Mutational analysis of an antibody Fv designed against a FeoA-like protein

The target was the ferrous iron transporter FeoA-like domain-containing protein from Mucispirillum.

Target sequence: MKLSDAVANNTYIISSLSCDNHSDTLRISALGFIPGSKIKLLQSSPYKICVIGSGKIAISDNMADMINVEK

Starting Fv, with the heavy chain (HC) and light chain (LC) each numbered sequentially: VH: QVQLLESGAVLARPGTSVKISCKASGFNFAGYTLHWVKQRPGQGLEWIGGNFPGYGYTMYDPKFQGRVTITADTSTSTVFMELSSLRSEDTAVYYCARLSKGSFEYWGQGTLVTVSS VL: DIQMTQSPSSLSASVGDRVTITCKASQDIDGFLSWYQQKPEKAPKSLIYYADDLEDGVPSRFSGSGSGTDYTLTISSLQPEDFATYYCLQTWDLPYTFGGGTKVEIK

Predicted structure:
């Protein structure tokens, strides 16, 4: 599923990135969204707030649509 | 169809280097991490490291860091593993695998590397 | 590093038996555990991801369970084709680590 459809207070693993262009892949990856990484979704609205490693990162729904996650 | 096709078996001498390859097809190469797994004859599985071709990000088990170099070529959808300063304990089958859903869902057929004195 | 202790290291069982294999992690891995089957001279095959989710095409006699540090693979009715070595893998933290394996032999 897309991270944009994920439910708050759950931990997910990033399965892949589905970006239309290389610059989006680089930008999302530089924030720490790497396939195989675990993320915890703290909040889904009004912005998604994710814990990746030791950091919290706010992302847009458009960016979340490029990130595929599982369970 | 997702496929991972590894390069052929290698016979090498101690102290030399070997570079093996894993050609990927049937998926967006830049969107997944690809990993290398070692298995010595009659032994278990051991994770070596991986590469995310979309960003050029590489991760290693510290036990292999310094002797292993994992690279990728997006133009050929190929990931490589180079192992230097070969020793007898490096005799093993080396698998490439694609990580998805927190597991190695797809595996190459394995590459036998034999290090003989 | 997270140590994965898999037991037993080997077992013998008859066709139709219920087989249980366990993996214990040295720390909480929050269900980031997968199970693999490997037959001689073959690459490993993924059976179960995220502790209890069955991969597509894997027979329903295979099931996974557990949480925290303790995880179990169960084969409810052992079949002749289930003769293999089984491995667990944690993907919670780098480096990723496999269990030592369990060789299942059919009597």
């Amino acid at each position: 599923m897309k991270l944009s459809d994920a439910v708050a207070n759950n931990t997910y693993i990033i399965s892949s990135l589905s970006c239309d262009n290389h610059s989006d892949t680089l930008r999302i990856s530089a924030l720490g969204f790497i396939p195989g990484s675990k993320i915890k979704l703290l909040q889904s609205s009004p912005y998604k707030i994710c814990v990746i490693g030791s950091g919290k990162i706010a992302i847009s729904d458009n960016m979340a649509d490029m990130i595929n996650v599982e369970k | 169809q997702v496929q991972l096709l590894e390069s052929g078996a290698v016979l090498a001498r101690p102290g030399t280097s070997v570079k093996i390859s894993c050609k990927a097809s049937g998926f967006n190469f830049a969107g997944y991490t690809l990993h290398w797994v070692k298995q010595r004859p009659g032994q278990g599985l051991e994770w070596i490291g991986g590469n995310f071709p979309g960003y050029g990000y590489t991760m290693y088990d510290p036990k292999f860091q310094g002797r292993v170099t994992i690279t990728a070529d997006t133009s050929t959808s190929t990931v490589f593993m180079e192992l230097s300063s070969l020793r007898s304990e490096d005799t093993a089958v080396y698998y490439c695998a694609r990580l998805s859903k927190g597991s190695f869902e797809y595996w190459g057929q394995g590459t036998l590397v034999t290090v003989s004195s | 590093d997270i140590q994965m202790t898999q037991s037993p290291s080997s077992l013998s069982a008859s066709v139709g038996d219920r087989v249980t294999i366990t993996c214990k992690a040295s720390q909480d891995i929050d269900g980031f555990l997968s199970w693999y089957q490997q037959k001689p001279e073959k690459a490993p095959k993924s059976l179960i991801y995220y502790a209890d989710d069955l991969e597509d095409g894997v027979p329903s006699r295979f099931s996974g369970s557990g949480s925290g540090t303790d995880y179990t693979l169960t084969i409810s009715s052992l079949q002749p084709e289930d003769f293999a070595t089984y491995y667990c893998l944690q993907t919670w933290d780098l480096p990723y680590t496999f269990g030592g394996g369990t060789k299942v032999e059919i009597k």

All structures and outcomes came from computing and comparing predicted interfaces, and none was measured.

The first variant, LC W92Q, ranked worse than the starting design, which remained the baseline. The mutation exchanged a large aromatic side chain in CDR-L3 for a smaller, polar one. Neither design could be placed reliably on the target, so contacts offered no explanation.

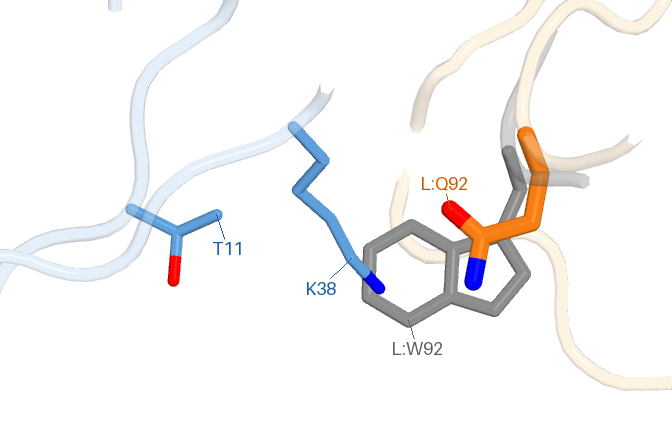
LC W92Q is shown near target T11 and K38, with the old side chain in gray, the new one in orange and target residues in blue. Here and below, any dashes link polar atoms that lie close in one sampled model; the discussion ignores those that don't recur across predictions.

HC L99F, in CDR-H3, ranked better and became the baseline. The Fv now adopted a well-defined position, with HC F99 packed against target I13 and G36. The broad, rigid ring probably covered these strand residues better than leucine could, since glycine leaves the backbone open to close approach.

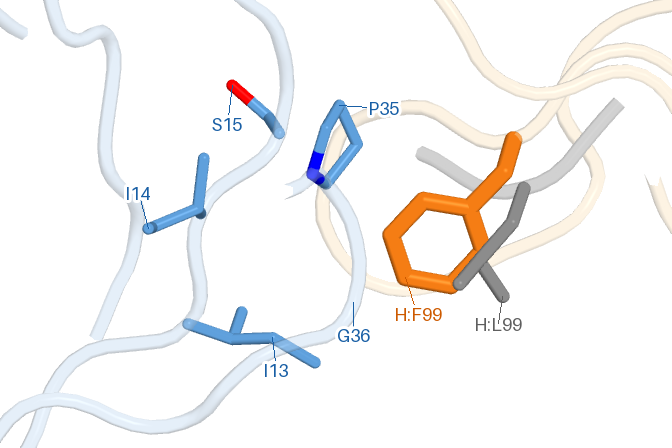
HC L99F is shown with target I13, I14, S15, P35 and G36.

The double mutation HC F52I/LC F32L ranked far worse and was discarded. In the baseline, HC F52 in CDR-H2 lay against target L17, I34 and P35, while LC F32 in CDR-L1 met target I13 and K71. With both rings replaced by smaller aliphatic groups, no reliable binding mode was predicted. Hydrophobicity alone was apparently insufficient at one or both sites.

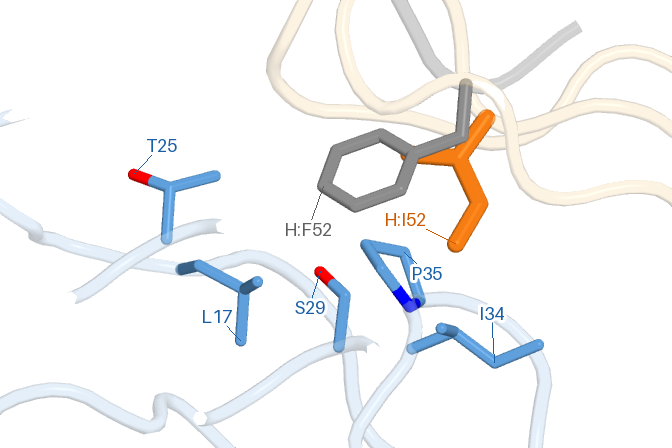
HC F52I is shown among target L17, T25, S29, I34 and P35.

HC G31F/G54Q also ranked far worse, leaving the baseline unchanged. HC G31 in CDR-H1 had shared a backbone-to-backbone hydrogen bond with target L17, and HC G54 in CDR-H2 had grazed the helical target residues H22, T25 and L26. The variant's placement was uncertain. A side chain at either glycine could have crowded the target or altered its loop.

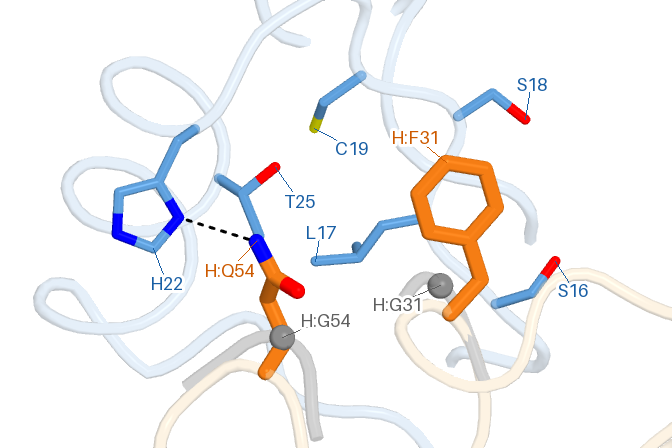
HC G31F/G54Q is shown with target S16, L17, S18, C19, H22 and T25.

With HC Y55M/F99L, the design ranked far worse, and neither mutation was kept. HC Y55 in CDR-H2 had covered target L26, S29, A30 and I34, and HC F99 had rested on target I13 and G36. The variant had no dependable orientation. Undoing the earlier gain at HC 99 may have sufficed to cause this, so the effect of methionine remained unknown.

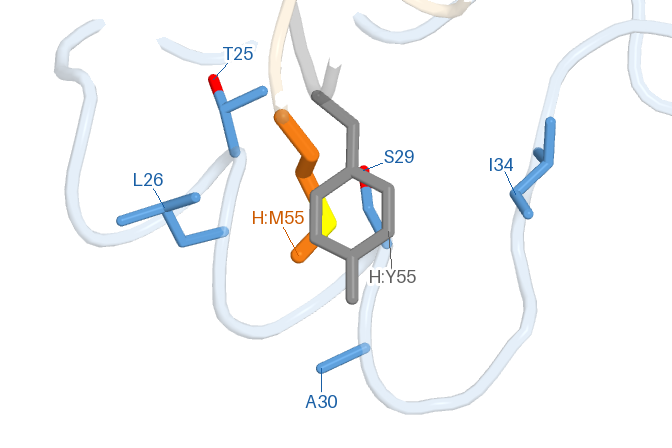
HC Y55M is shown beside target T25, L26, S29, A30 and I34.

HC K101V/LC Y96R ranked far worse and was set aside. Both original residues had made only marginal contact, HC K101 in CDR-H3 with target S15 and E70, and LC Y96 in CDR-L3 with target G36. Even so, the variant could not be docked with confidence. Removing a positive charge near target E70 may have contributed, but such light contacts did not explain the size of the drop.

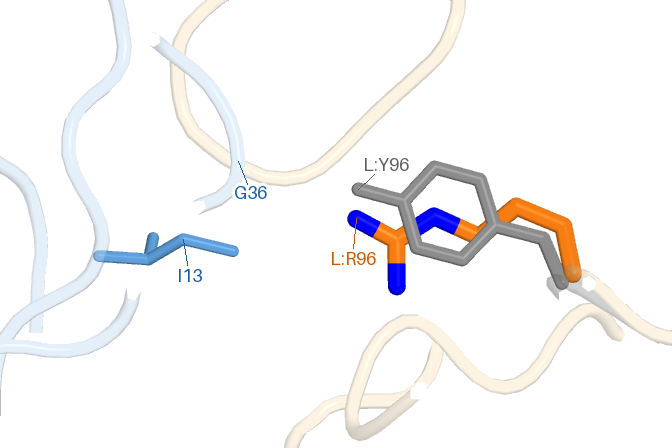
LC Y96R is shown near target I13 and G36, with the variant overlaid on the earlier design's pose.

HC A30L/LC Y96R ranked far better and was adopted as the baseline. In CDR-H1, HC A30 had only brushed target T25, whereas leucine packed against target H22. LC R96 replaced the tyrosine's faint contact with a hydrogen bond to the backbone of target G36, a role suited to arginine's long, donor-rich side chain. Elsewhere, HC F52 reached target T25, LC F32 reached target T11, and the HC G54 backbone hydrogen-bonded to target H22, while LC Y50 lost its packing with target I13 and E70. The gain could not be divided between the mutations, but the tolerance of LC R96 here pointed to HC K101V as the likelier liability in the preceding variant.

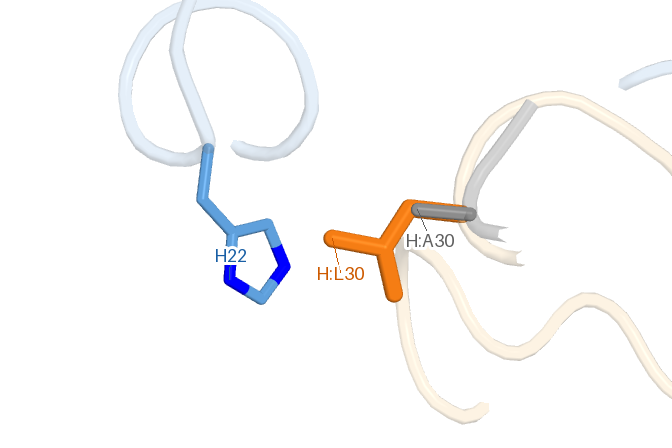
HC A30L is shown with target H22.

LC F32L/T91Y ranked worse and was not retained. LC F32 had spanned target T11, Y12 and I13, whereas leucine met I13 and K38. In CDR-L3, LC Y91 packed against target I13, which threonine had only skimmed, but HC F99 lost its packing with target I13 and G36. The tyrosine may have competed with HC F99 for space, although losing the LC F32 ring could also have been responsible.

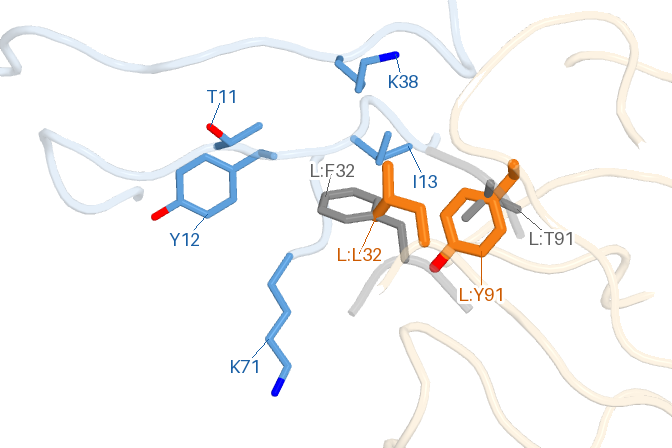
LC F32L/T91Y is shown with target T11, Y12, I13, K38 and K71.

The single mutation HC G54S ranked worse, so glycine stayed. The backbone hydrogen bond to target H22 gave way to glancing contacts with H22, T25 and L26, and HC L30 no longer packed against target H22. Even a small side chain appeared to disturb the fit of this loop against the helix.

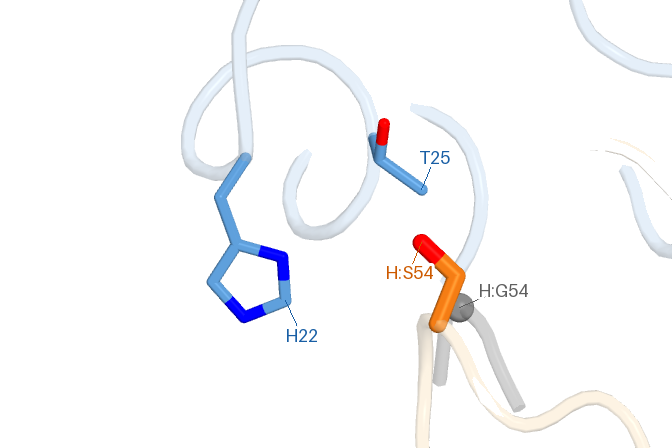
HC G54S is shown next to target H22 and T25.

HC G31F/G102T ranked better, and both mutations were carried forward. HC F31 kept the backbone hydrogen bond with target L17 and added packing across L17, S18 and C19. In CDR-H3, HC T102 settled against target I13 and E70, which glycine had scarcely reached, and LC F32 gained contact with target K71. These additions apparently outweighed losses at the target helix: HC L30 packing with H22, HC F52 packing with T25, and the HC G54 hydrogen bond to H22. Neither mutation was tested alone, but the result suggested that HC G54Q had been the problem in HC G31F/G54Q.

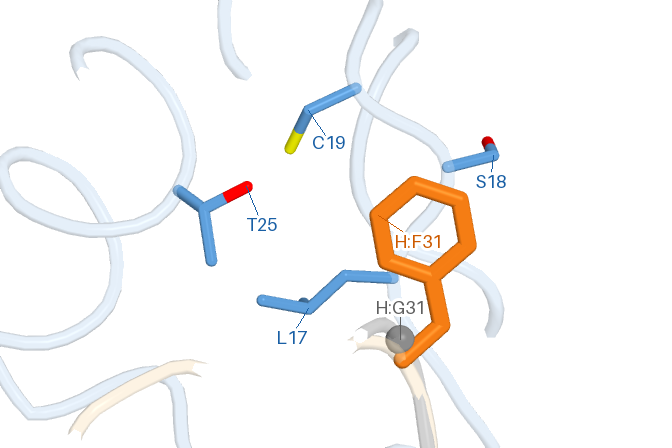
HC G31F is shown with target L17, S18, C19 and T25.

LC D53R, in CDR-L2, ranked better and gave the next baseline. Aspartate had made little contact beyond a light touch on target K71. Arginine formed a salt bridge with target E70 and a hydrogen bond to the K71 backbone, so its reach and reversed charge probably suited this end of the target. HC K101 also gained a backbone hydrogen bond to target S15, while HC Y55 lost its packing with target I34.

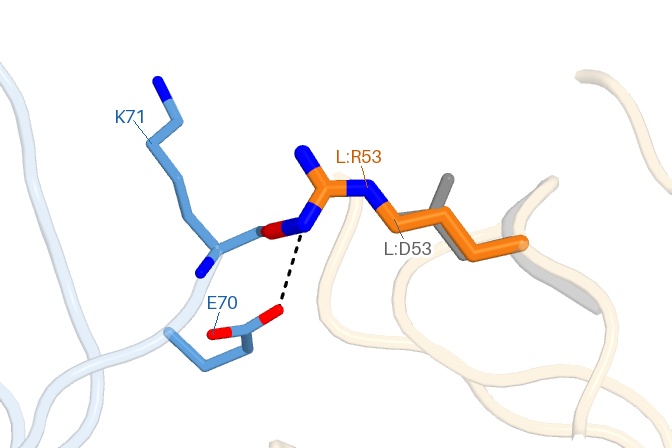
LC D53R is shown with target E70 and K71.

LC R96V ranked far worse, and arginine was retained. Valine lost the hydrogen bond to target G36 and made no persistent contact of its own. The bond between HC K101 and target S15 disappeared too, and a new salt bridge from LC D93 to target K38 did not compensate. This isolated change supported a need for a long hydrogen-bond donor at LC 96.

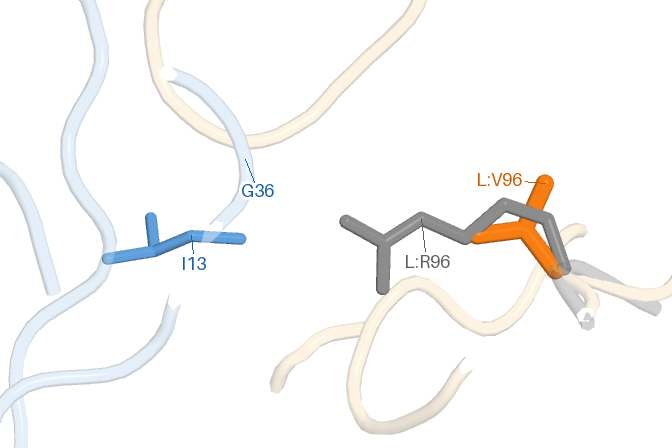
LC R96V is shown near target I13 and G36.

The HC F52R/LC Y49L variant ranked far worse and was dropped. HC F52 had occupied the nonpolar patch of target L17, I34 and P35, while the framework residue LC Y49 had only grazed target E70. No trustworthy placement emerged for the variant. Putting a charge on that patch was a plausible cause, though the LC mutation could not be excluded.

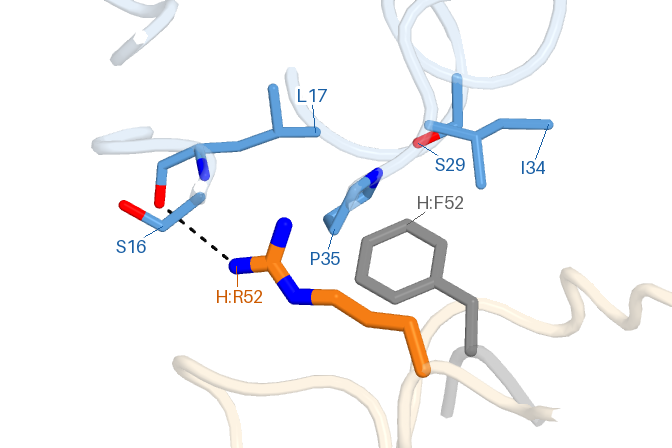
HC F52R is shown among target S16, L17, S29, I34 and P35.

HC L30H/Y55V likewise ranked far worse, and the baseline stood. HC L30 had lightly touched target H22 and T25, whereas histidine held no stable contact. HC V55 packed against target T25, L26 and S29 instead of the tyrosine's L26, S29 and A30. The short, branched side chain may have covered the helix less well, but the two effects were not separated.

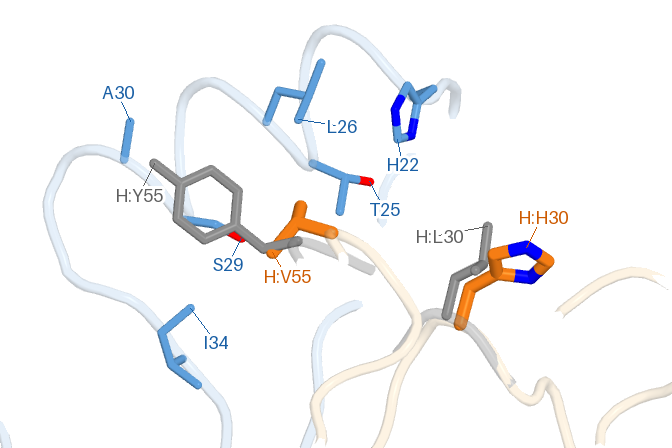
HC L30H/Y55V is shown with target H22, T25, L26, S29, A30 and I34.

HC G54S/LC T91F ranked far worse and was not adopted. Both positions kept their marginal contacts, HC 54 with target H22, T25 and L26, and LC 91 with target I13. The losses lay elsewhere: HC Y55 packing with target L26, LC F32 packing with target K71, and the HC K101 hydrogen bond to target S15. As in earlier variants at these positions, added bulk may have displaced neighboring residues.

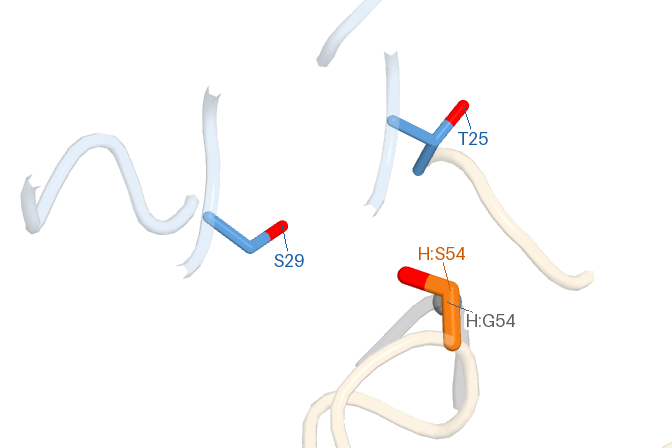
HC G54S is shown beside target T25 and S29.

The best design overall carried HC A30L/G31F/L99F/G102T and LC D53R/Y96R. It ranked far better than the starting design, and its interface was predicted with confidence.

Final sequence: VH: QVQLLESGAVLARPGTSVKISCKASGFNFLFYTLHWVKQRPGQGLEWIGGNFPGYGYTMYDPKFQGRVTITADTSTSTVFMELSSLRSEDTAVYYCARFSKTSFEYWGQGTLVTVSS VL: DIQMTQSPSSLSASVGDRVTITCKASQDIDGFLSWYQQKPEKAPKSLIYYADRLEDGVPSRFSGSGSGTDYTLTISSLQPEDFATYYCLQTWDLPRTFGGGTKVEIK

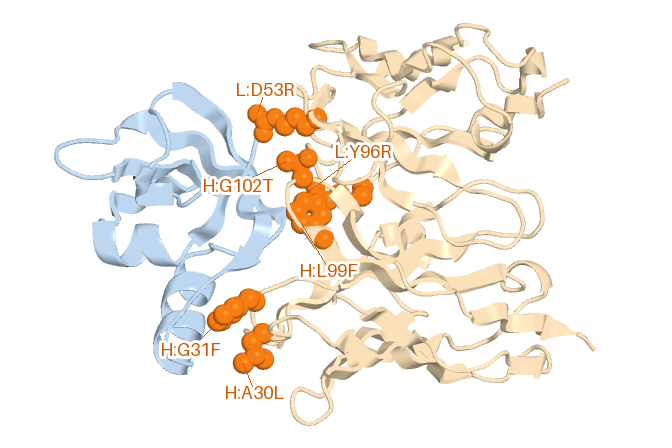
The final complex is shown with the target in pale blue, the binder in pale orange and side chains that differ from the start as orange spheres.

Taken together, the predictions favored aromatic coverage of the target's strands and adjoining surfaces. HC F99 lay on target I13 and G36, HC F52 on L17, I34 and P35, HC Y55 on L26, S29 and A30, LC F32 on T11 through I13 and K71, and LC W92 on T11 and K38. Single mutations supported the rings at HC 99 and LC 92, while evidence for the others came from pairs. HC F31, on target L17 through C19, and HC T102, on target I13 and E70, were favored jointly. For polar contacts, the predictions favored arginine at LC 53 for target E70 and K71, arginine at LC 96 for the target G36 backbone, and probably lysine at HC 101 beside target S15 and E70. They argued against replacing the interface rings with smaller or charged groups, placing a short nonpolar residue at LC 96, adding a side chain at HC G54 and, less certainly, putting an aromatic residue at LC 91.